Q: The target is a histidine kinase, possibly just one domain of it: MMKVGDAMVKDIVTVDYRTPIREVCRIMGEKRIGSVLITREGKPYGIFTERDLVSKVLLEGNLDDEVGKYTSSPLITVSPDYSLREAAKIMADMKIKRLVVIENDEVIGIFTASDLAKAIAKAPLDF

The starting binder is: SLAVDLAFLRANRQAATAAIRYFVEFEEADSDETDNAMLKDLKAAIKSANKVLKLDLSDDQREELEIFKKGSEVAVARIEEQKRRR

Computed backbone of the complex, before any changes:
């Protein structure tokens, strides 16, 4: 049975919520990543993605705004032991596409609806 | 280009949305209505992926979109088999 921990993105890059979007974009480009975890006072605050850049910043903002202004909130957390179906139900019920994965009070990954889509290609056929 | 990047992101979003419904509904699906709703989303994602794959995507974008498309195709095949047995 495939679990969130098996399909999640483990390389988490974090930025402070006051970081300008211009700097966040440079980091994402340099590290070739599609999202960053946003912290406020050292605690998880939100997630900023390439989709947020396109759909929010380009339409109504500018690159000098603080990234925390454009976060996809709320953050919902799960353990790596959640099944993909349980994660999908949370995403559907809460109308969110991202979950923060926590183990032993530590963020260990991010799991997204895109990860669900990719996991179907890897899932065992169950006919 | 920006237009290509936006098309790529939209296609990915369609696949991701279809995947959420598939994981929520497939194991307990017991009606043509439920099956058809999943199929509609997945087939739309496949069509969108096919259109975008014709664009000048980067190698990484192309590889990623092919994976999304394959996942949608696998899900369609499983749903259609389930429908036939019903």
């Amino acid at each position: 049975m495939m679990k969130v921990g098996d399909a999640m993105v483990k390389d988490i890059v974090t930025v402070d919520y006051r970081t300008p979007i211009r700097e966040v974009c440079r980091i994402m480009g340099e590290k070739r990543i599609g999202s960053v975890l946003i912290t406020r006072e050292g605690k998880p605050y939100g997630i900023f993605t390439e989709r947020d850049l396109v759909s929010k910043v380009l339409l109504e903002g500018n690159l000098d705004d603080e990234v925390g202004k454009y976060t996809s909130s709320p953050l919902i957390t799960v353990s790596p032991d959640y099944s993909l179906r349980e994660a999908a139900k949370i995403m559907a019920d809460m109308k969110i596409k991202r979950l923060v994965v926590i183990e032993n009070d530590e963020v260990i990954g991010i799991f997204t609806a895109s990860d669900l889509a990719k996991a179907i290609a890897k899932a065992p056929l169950d006919f | 280009s920006l237009a290509v990047d936006l098309a790529f992101l939209r296609a990915n979003r369609q696949a991701a949305t279809a995947a959420i419904r598939y994981f929520v509904e497939f194991e307990e699906a017991d009606s043509d209505e439920t099956d058809n709703a999943m199929l509609k989303d997945l087939k739309a994602a496949i069509k969108s992926a096919n259109k975008v794959l014709k664009l000048d995507l980067s190698d990484d974008q192309r590889e990623e979109l092919e994976i999304f498309k394959k996942g949608s195709e696998v899900a369609v095949a499983r749903i259609e088999e389930q429908k036939r047995r019903r």

A: All structures and binding effects here are model predictions, not experimental findings.

Q: Do F23M and R78K make the binder stick better? Its Phe23 packs against the target's Leu84, Leu116 and Ile120, while Arg78 meets Leu125 and Phe127 and hydrogen-bonds to the Pro124 backbone.

A: No, predicted binding is worse, so the starting design remains the current lead. Met23 adds the target's Arg85, Ala88 and Phe127, but Lys78 loses Leu125, and binder Val24 loses its backbone hydrogen bond to Arg85. These losses may outweigh the gains, though neither swap is isolated.

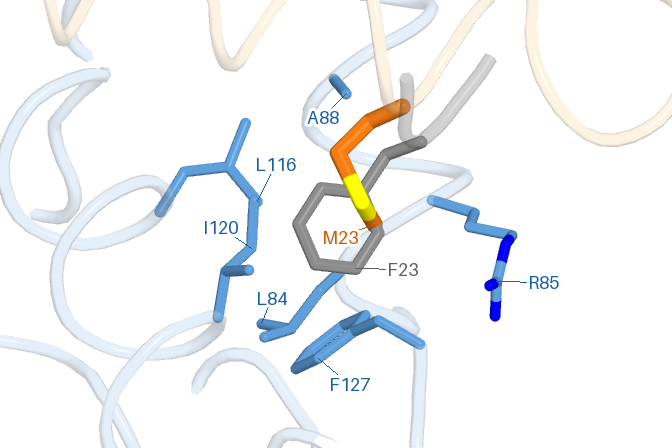
F23M near Leu84, Leu116 and Ile120, with the old side chain gray, the new one orange and target residues blue. Each close-up shows one of several predicted models, with close polar atoms joined by dashes; a bond that most other predictions lack is treated as absent in the text.

Q: Binder Ala19 rests on the target's Leu116 and Ala117, and Tyr22 on Ile120. Statement: A19V with Y22F would impair recognition. True?

A: Not true; predicted recognition improves, and this candidate becomes the current lead. Val19 keeps the same partners, while Phe22 adds the target's Phe127. More nonpolar surface probably suits this hydrophobic patch, even though binder Glu64 loses its salt bridge to Lys118.

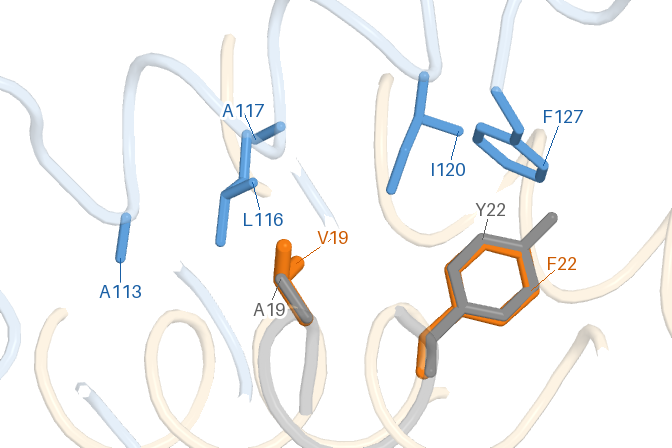
A19V and Y22F beside the target's Leu116, Ala117, Ile120 and Phe127.

Q: Would F23V and F68V change binding? Binder Phe23 now touches the target's Leu84, Ala88, Leu116, Ile120 and Phe127, and Phe68 covers Ala113, Ser114 and Ala117.

A: No, modelled binding is essentially the same, and the current lead stays. Val23 trades Leu84 for Arg85, Val68 loses Ala113, and binder Glu64 gains a hydrogen bond to Ser114. Neither aromatic ring seems essential.

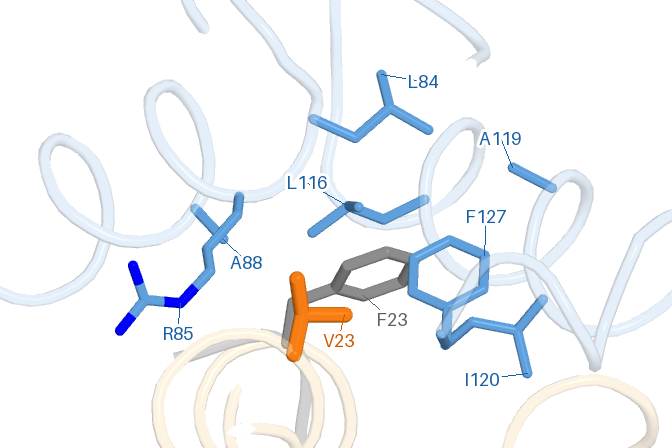
F23V among the target's Leu84, Arg85, Ala88 and Leu116.

Q: Do F8M and F68Y improve binding? Binder Phe8 only grazes the target's Glu50, and Phe68 lies over Ala113, Ser114 and Ala117.

A: No, binding is predicted to weaken, so both are dropped. Met8 has no lasting target contact, while Tyr68 keeps its partners and adds a hydrogen bond to the Ser114 backbone. The contacts do not explain the decline.

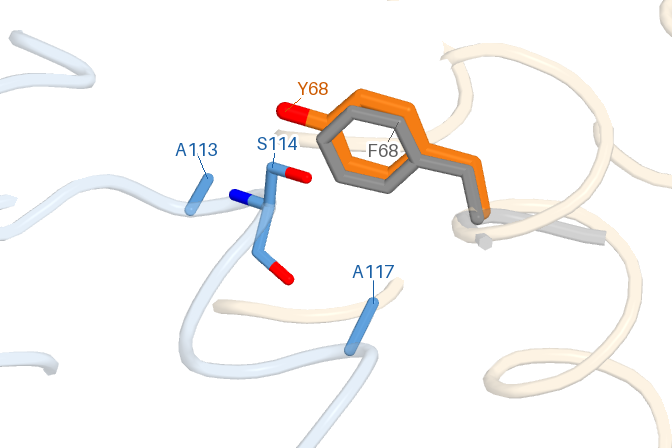
F68Y against the target's Ala113, Ser114 and Ala117.

Q: Binder Ile20 nestles among the target's Ala88, Met91, Ala92 and Ala113, and Glu27 forms a salt bridge with Arg85. Statement: I20V with E27I would impair recognition. True?

A: True, predicted recognition suffers, and the current lead stands. Val20 no longer reaches Ala113, and Ile27 replaces the salt bridge with packing on Arg85 and Phe127. A less well filled pocket may be responsible, though either swap could contribute.

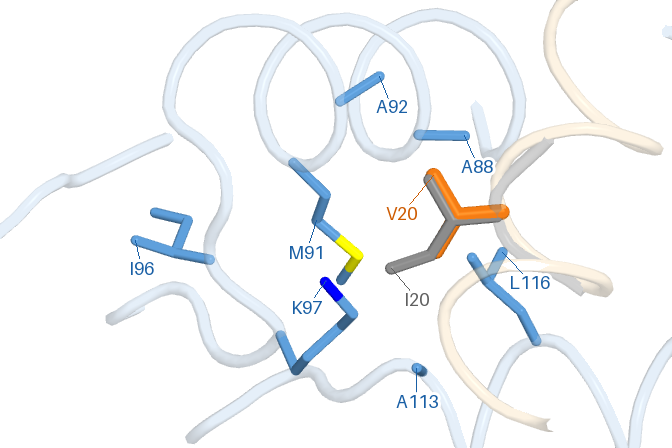
I20V among the target's Ala88, Met91, Ala92 and Ala113.

Q: Would I20V with F26L and E27D bind any differently? Binder Ile20 and Glu27 have those same partners, and Phe26 leans on the target's Phe127.

A: Yes, more weakly in the prediction, so none is kept. Asp27 preserves the salt bridge, but Val20 again loses Ala113, Leu26 hardly reaches Phe127, and binder Val24 loses its backbone hydrogen bond to Arg85. Shorter side chains plausibly loosen the fit.

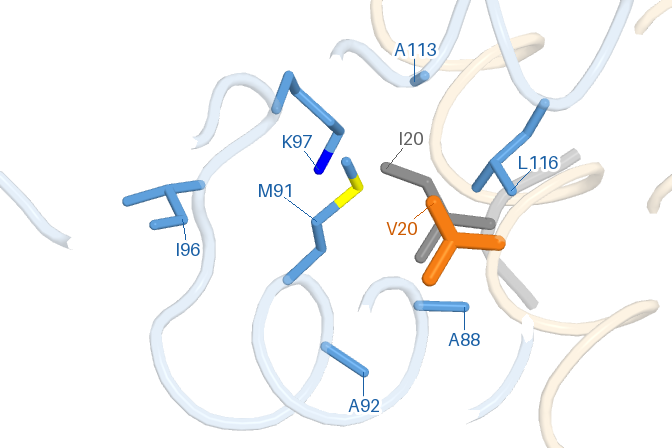
I20V with the target's Met91, Ala113 and Leu116.

Q: Do E27D and V74E make the binder stick better? Its Glu27 pairs with the target's Arg85, and Val74 touches Ile120.

A: No, predicted binding stays roughly where it was, as does the current lead. Asp27 only brushes Arg85 and Phe127, Glu74 packs on Ile120 and Ala121, and binder Arg78 gains a hydrogen bond to the Ile120 backbone. The salt bridge seems dispensable, or these gains offset its loss.

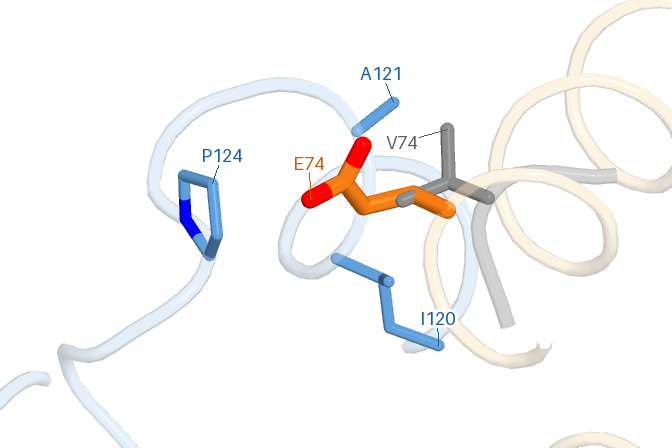
V74E near the target's Ile120, Ala121 and Pro124.

Q: Binder Phe68 covers the target's Ala113, Ser114 and Ala117, while Gly71 skims Ala117, Ile120 and Ala121. Statement: F68W with G71Y would impair recognition. True?

A: True, predicted recognition is severely impaired, and the candidate is dropped. No reliable bound arrangement emerges, so new contacts are unknown. These bulky rings may not fit where the binder lies close against the target helix.

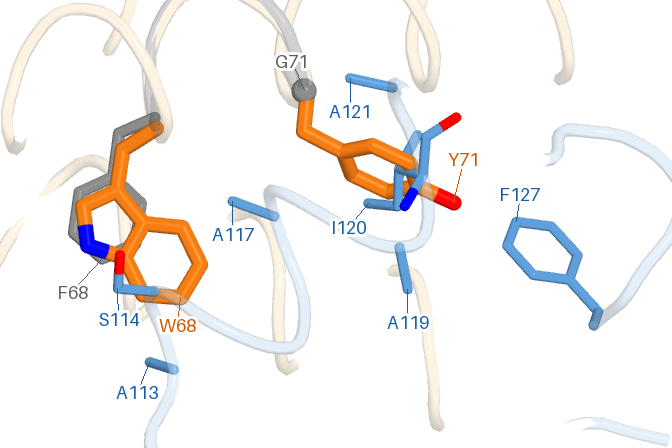
F68W and G71Y laid onto the earlier design's pose, near the target's Ala113, Ala117 and Ile120.

Q: Would R13Y, D59M and F68W alter binding? Binder Arg13 sits near the target's like-charged Arg51, Asp59 grazes Arg32, and Phe68 lies on Ala113, Ser114 and Ala117.

A: Yes, binding is expected to be far weaker, and the current lead stays. Again the binder cannot be placed with confidence. Trp68 recurs, which suggests crowding there without proving it.

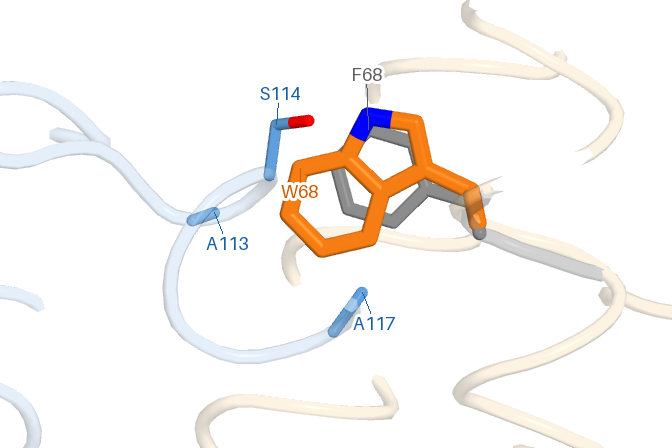
F68W laid onto the earlier design's pose, over the target's Ala113, Ser114 and Ala117.

Q: Do I20Y and F68H improve binding? Binder Ile20 occupies the pocket around the target's Met91, and Phe68 covers the patch around Ser114.

A: No, predicted binding is much worse, so neither is retained. The complex is too uncertain to read contacts from. Tyrosine may overfill the pocket, and histidine may be too polar for the alanines flanking Ser114.

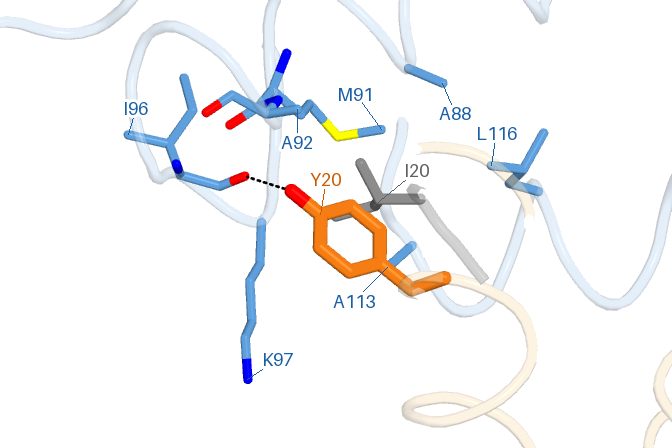
I20Y near the target's Ala88, Met91, Ala92 and Ala113.

Q: Binder Arg13 faces the target's Arg51, and Ile20 fills the Met91 pocket. Statement: R13L with I20V would impair recognition. True?

A: True, by a wide margin in the prediction, and the current lead holds. No dependable pose is found. Val20 has accompanied milder declines, so Leu13 may add harm; merely removing the positive charge does not rescue this candidate.

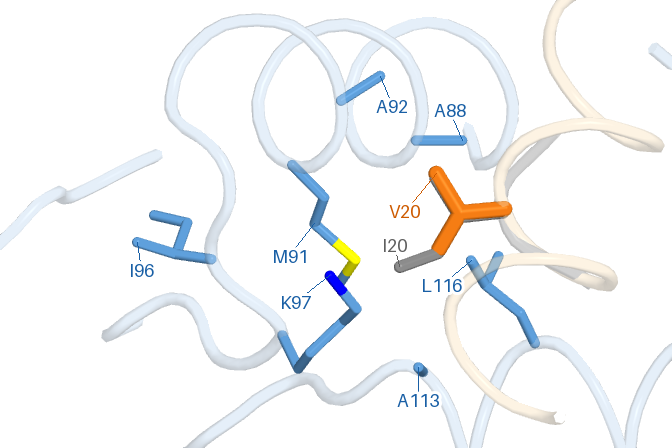
I20V beside the target's Met91, Ile96 and Ala113.

Q: Would L6E, I20F and A75T change binding? Binder Leu6 touches the target's Val54, Ile20 sits by Met91, and Ala75 meets Ile120.

A: Yes, modelled binding is far weaker, so all are discarded. With no trustworthy pose, the cause is open: Phe20 may crowd the pocket, while Glu6 and Thr75 bring polar groups to hydrophobic partners.

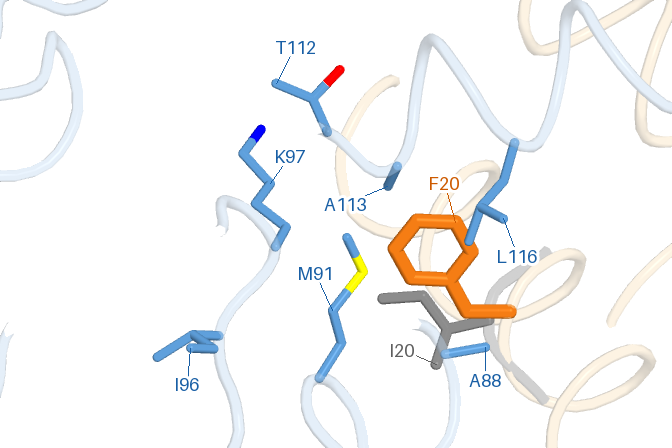
I20F laid onto the earlier design's pose, among the target's Ala88, Met91 and Ala113.

Q: Do A16W and E27Y make the binder stick better? Its Ala16 touches the target's Lys97, and Glu27 pairs with Arg85.

A: No, predicted binding falls sharply, and the current lead stays. Trp16 spreads over Ile96, Lys97 and Ala113, and Tyr27 packs on Arg85 and Phe127 without a salt bridge. Binder Glu64 gains a salt bridge to Lys97, but Leu6 leaves Val54, suggesting that the added bulk shifts the first helix.

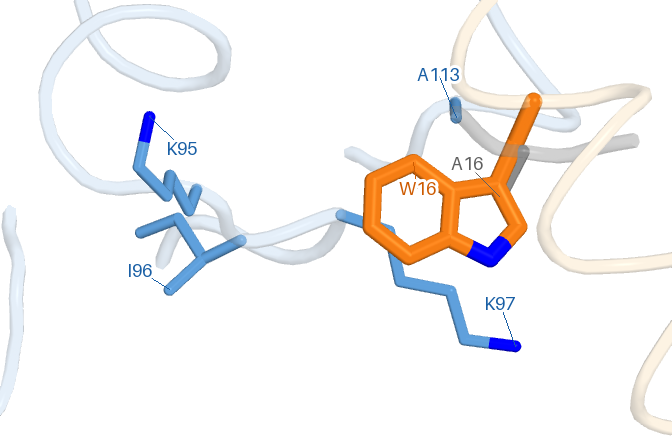
A16W beside the target's Ile96, Lys97 and Ala113.

Q: Binder Thr17 has no lasting contact, Val19 touches the target's Leu116 and Ala117, and Phe23 meets Leu84, Ala88, Leu116, Ile120 and Phe127. Statement: T17D, V19N and F23E would impair recognition. True?

A: Not true; predicted recognition improves, making this the current lead. Asp17 forms a salt bridge with the target's Lys97, Asn19 shifts to Ile120, and Glu23 packs on Leu84, Arg85, Ala88 and Leu116. Binder Glu27 loses its salt bridge to Arg85. The new charge pair is a plausible source of the gain, but the swaps cannot be separated.

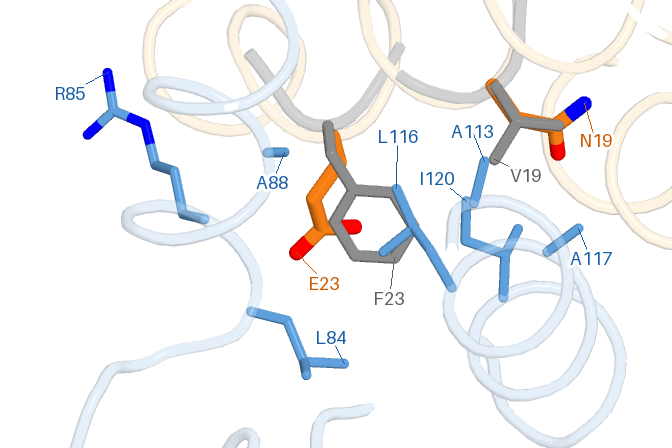
F23E and V19N near the target's Leu84, Arg85, Leu116 and Ile120.

Q: Would R13I and E64L alter binding? Binder Arg13 lies against the target's Arg51, and Glu64 just brushes Ser114.

A: Yes, it is predicted to be weaker, so neither is kept. Ile13 scarcely reaches Arg51 or Lys97, Leu64 still only brushes Ser114, and binder Glu23 loses Arg85. The repulsion goes, but these greasy side chains apparently gain little among polar neighbours.

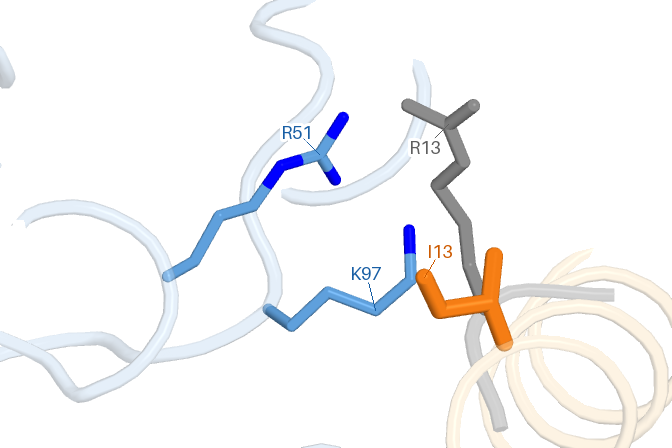
R13I near the target's Arg51 and Lys97.

Q: Do R13D and E23M improve binding? Binder Arg13 presses on the target's Arg51, and Glu23 touches Leu84, Arg85, Ala88 and Leu116.

A: Yes, predicted binding improves, and this becomes the current lead. Asp13 forms a salt bridge with Arg51 and packs on Lys97, likely turning repulsion into attraction. Met23 adds Ile120 and Phe127, and binder Ile20 regains Ala113. Methionine suits these hydrophobic neighbours, but it also appeared in a weaker candidate with R78K, so its own contribution is uncertain.

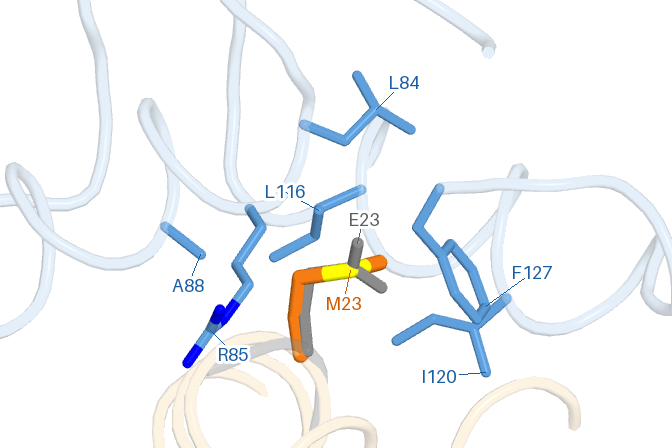
E23M among the target's Leu84, Leu116, Ile120 and Phe127.

Q: Which design is best overall?

A: That last candidate, which is predicted to bind far better than the start. Relative to the start, it carries R13D, T17D, A19N, Y22F and F23M: SLAVDLAFLRANDQAADANIRFMVEFEEADSDETDNAMLKDLKAAIKSANKVLKLDLSDDQREELEIFKKGSEVAVARIEEQKRRR

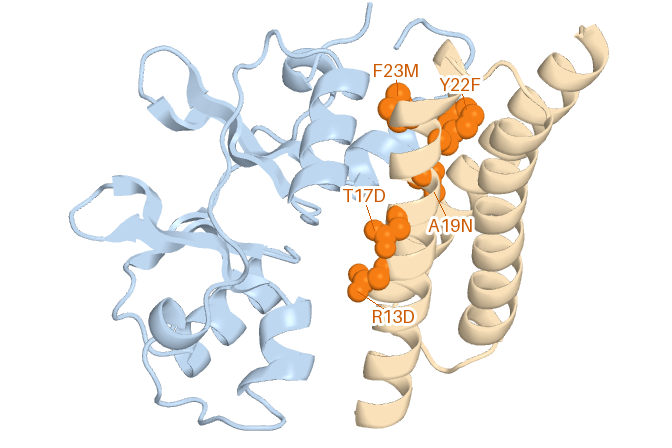
The final complex, with the target pale blue, the binder pale orange and side chains that differ from the start as orange spheres.

Q: What does this target want from a binder?

A: The predictions favor a hydrophobic core bordered by acidic side chains. On the binder's first helix, Ile20 fills the pocket at the target's Ala88, Met91, Ala92 and Ala113; every candidate replacing it fares worse, though always alongside other swaps. Phe22 and Met23 cover Ile120 and Phe127, with position 23 accepting varied side chains. Binder Asp13, Asp17 and Glu28 pair with the target's Arg51, Lys97 and Arg85, respectively, while Leu6 and Leu9 rest on Val54.

On the binder's third helix, the predictions favor a nonpolar residue no larger than phenylalanine at 68, against the target's Ser114 and Ala117. They argue against aromatic rings at binder positions 16, 20 and 71, tryptophan at 68, and a positive or greasy side chain at 13.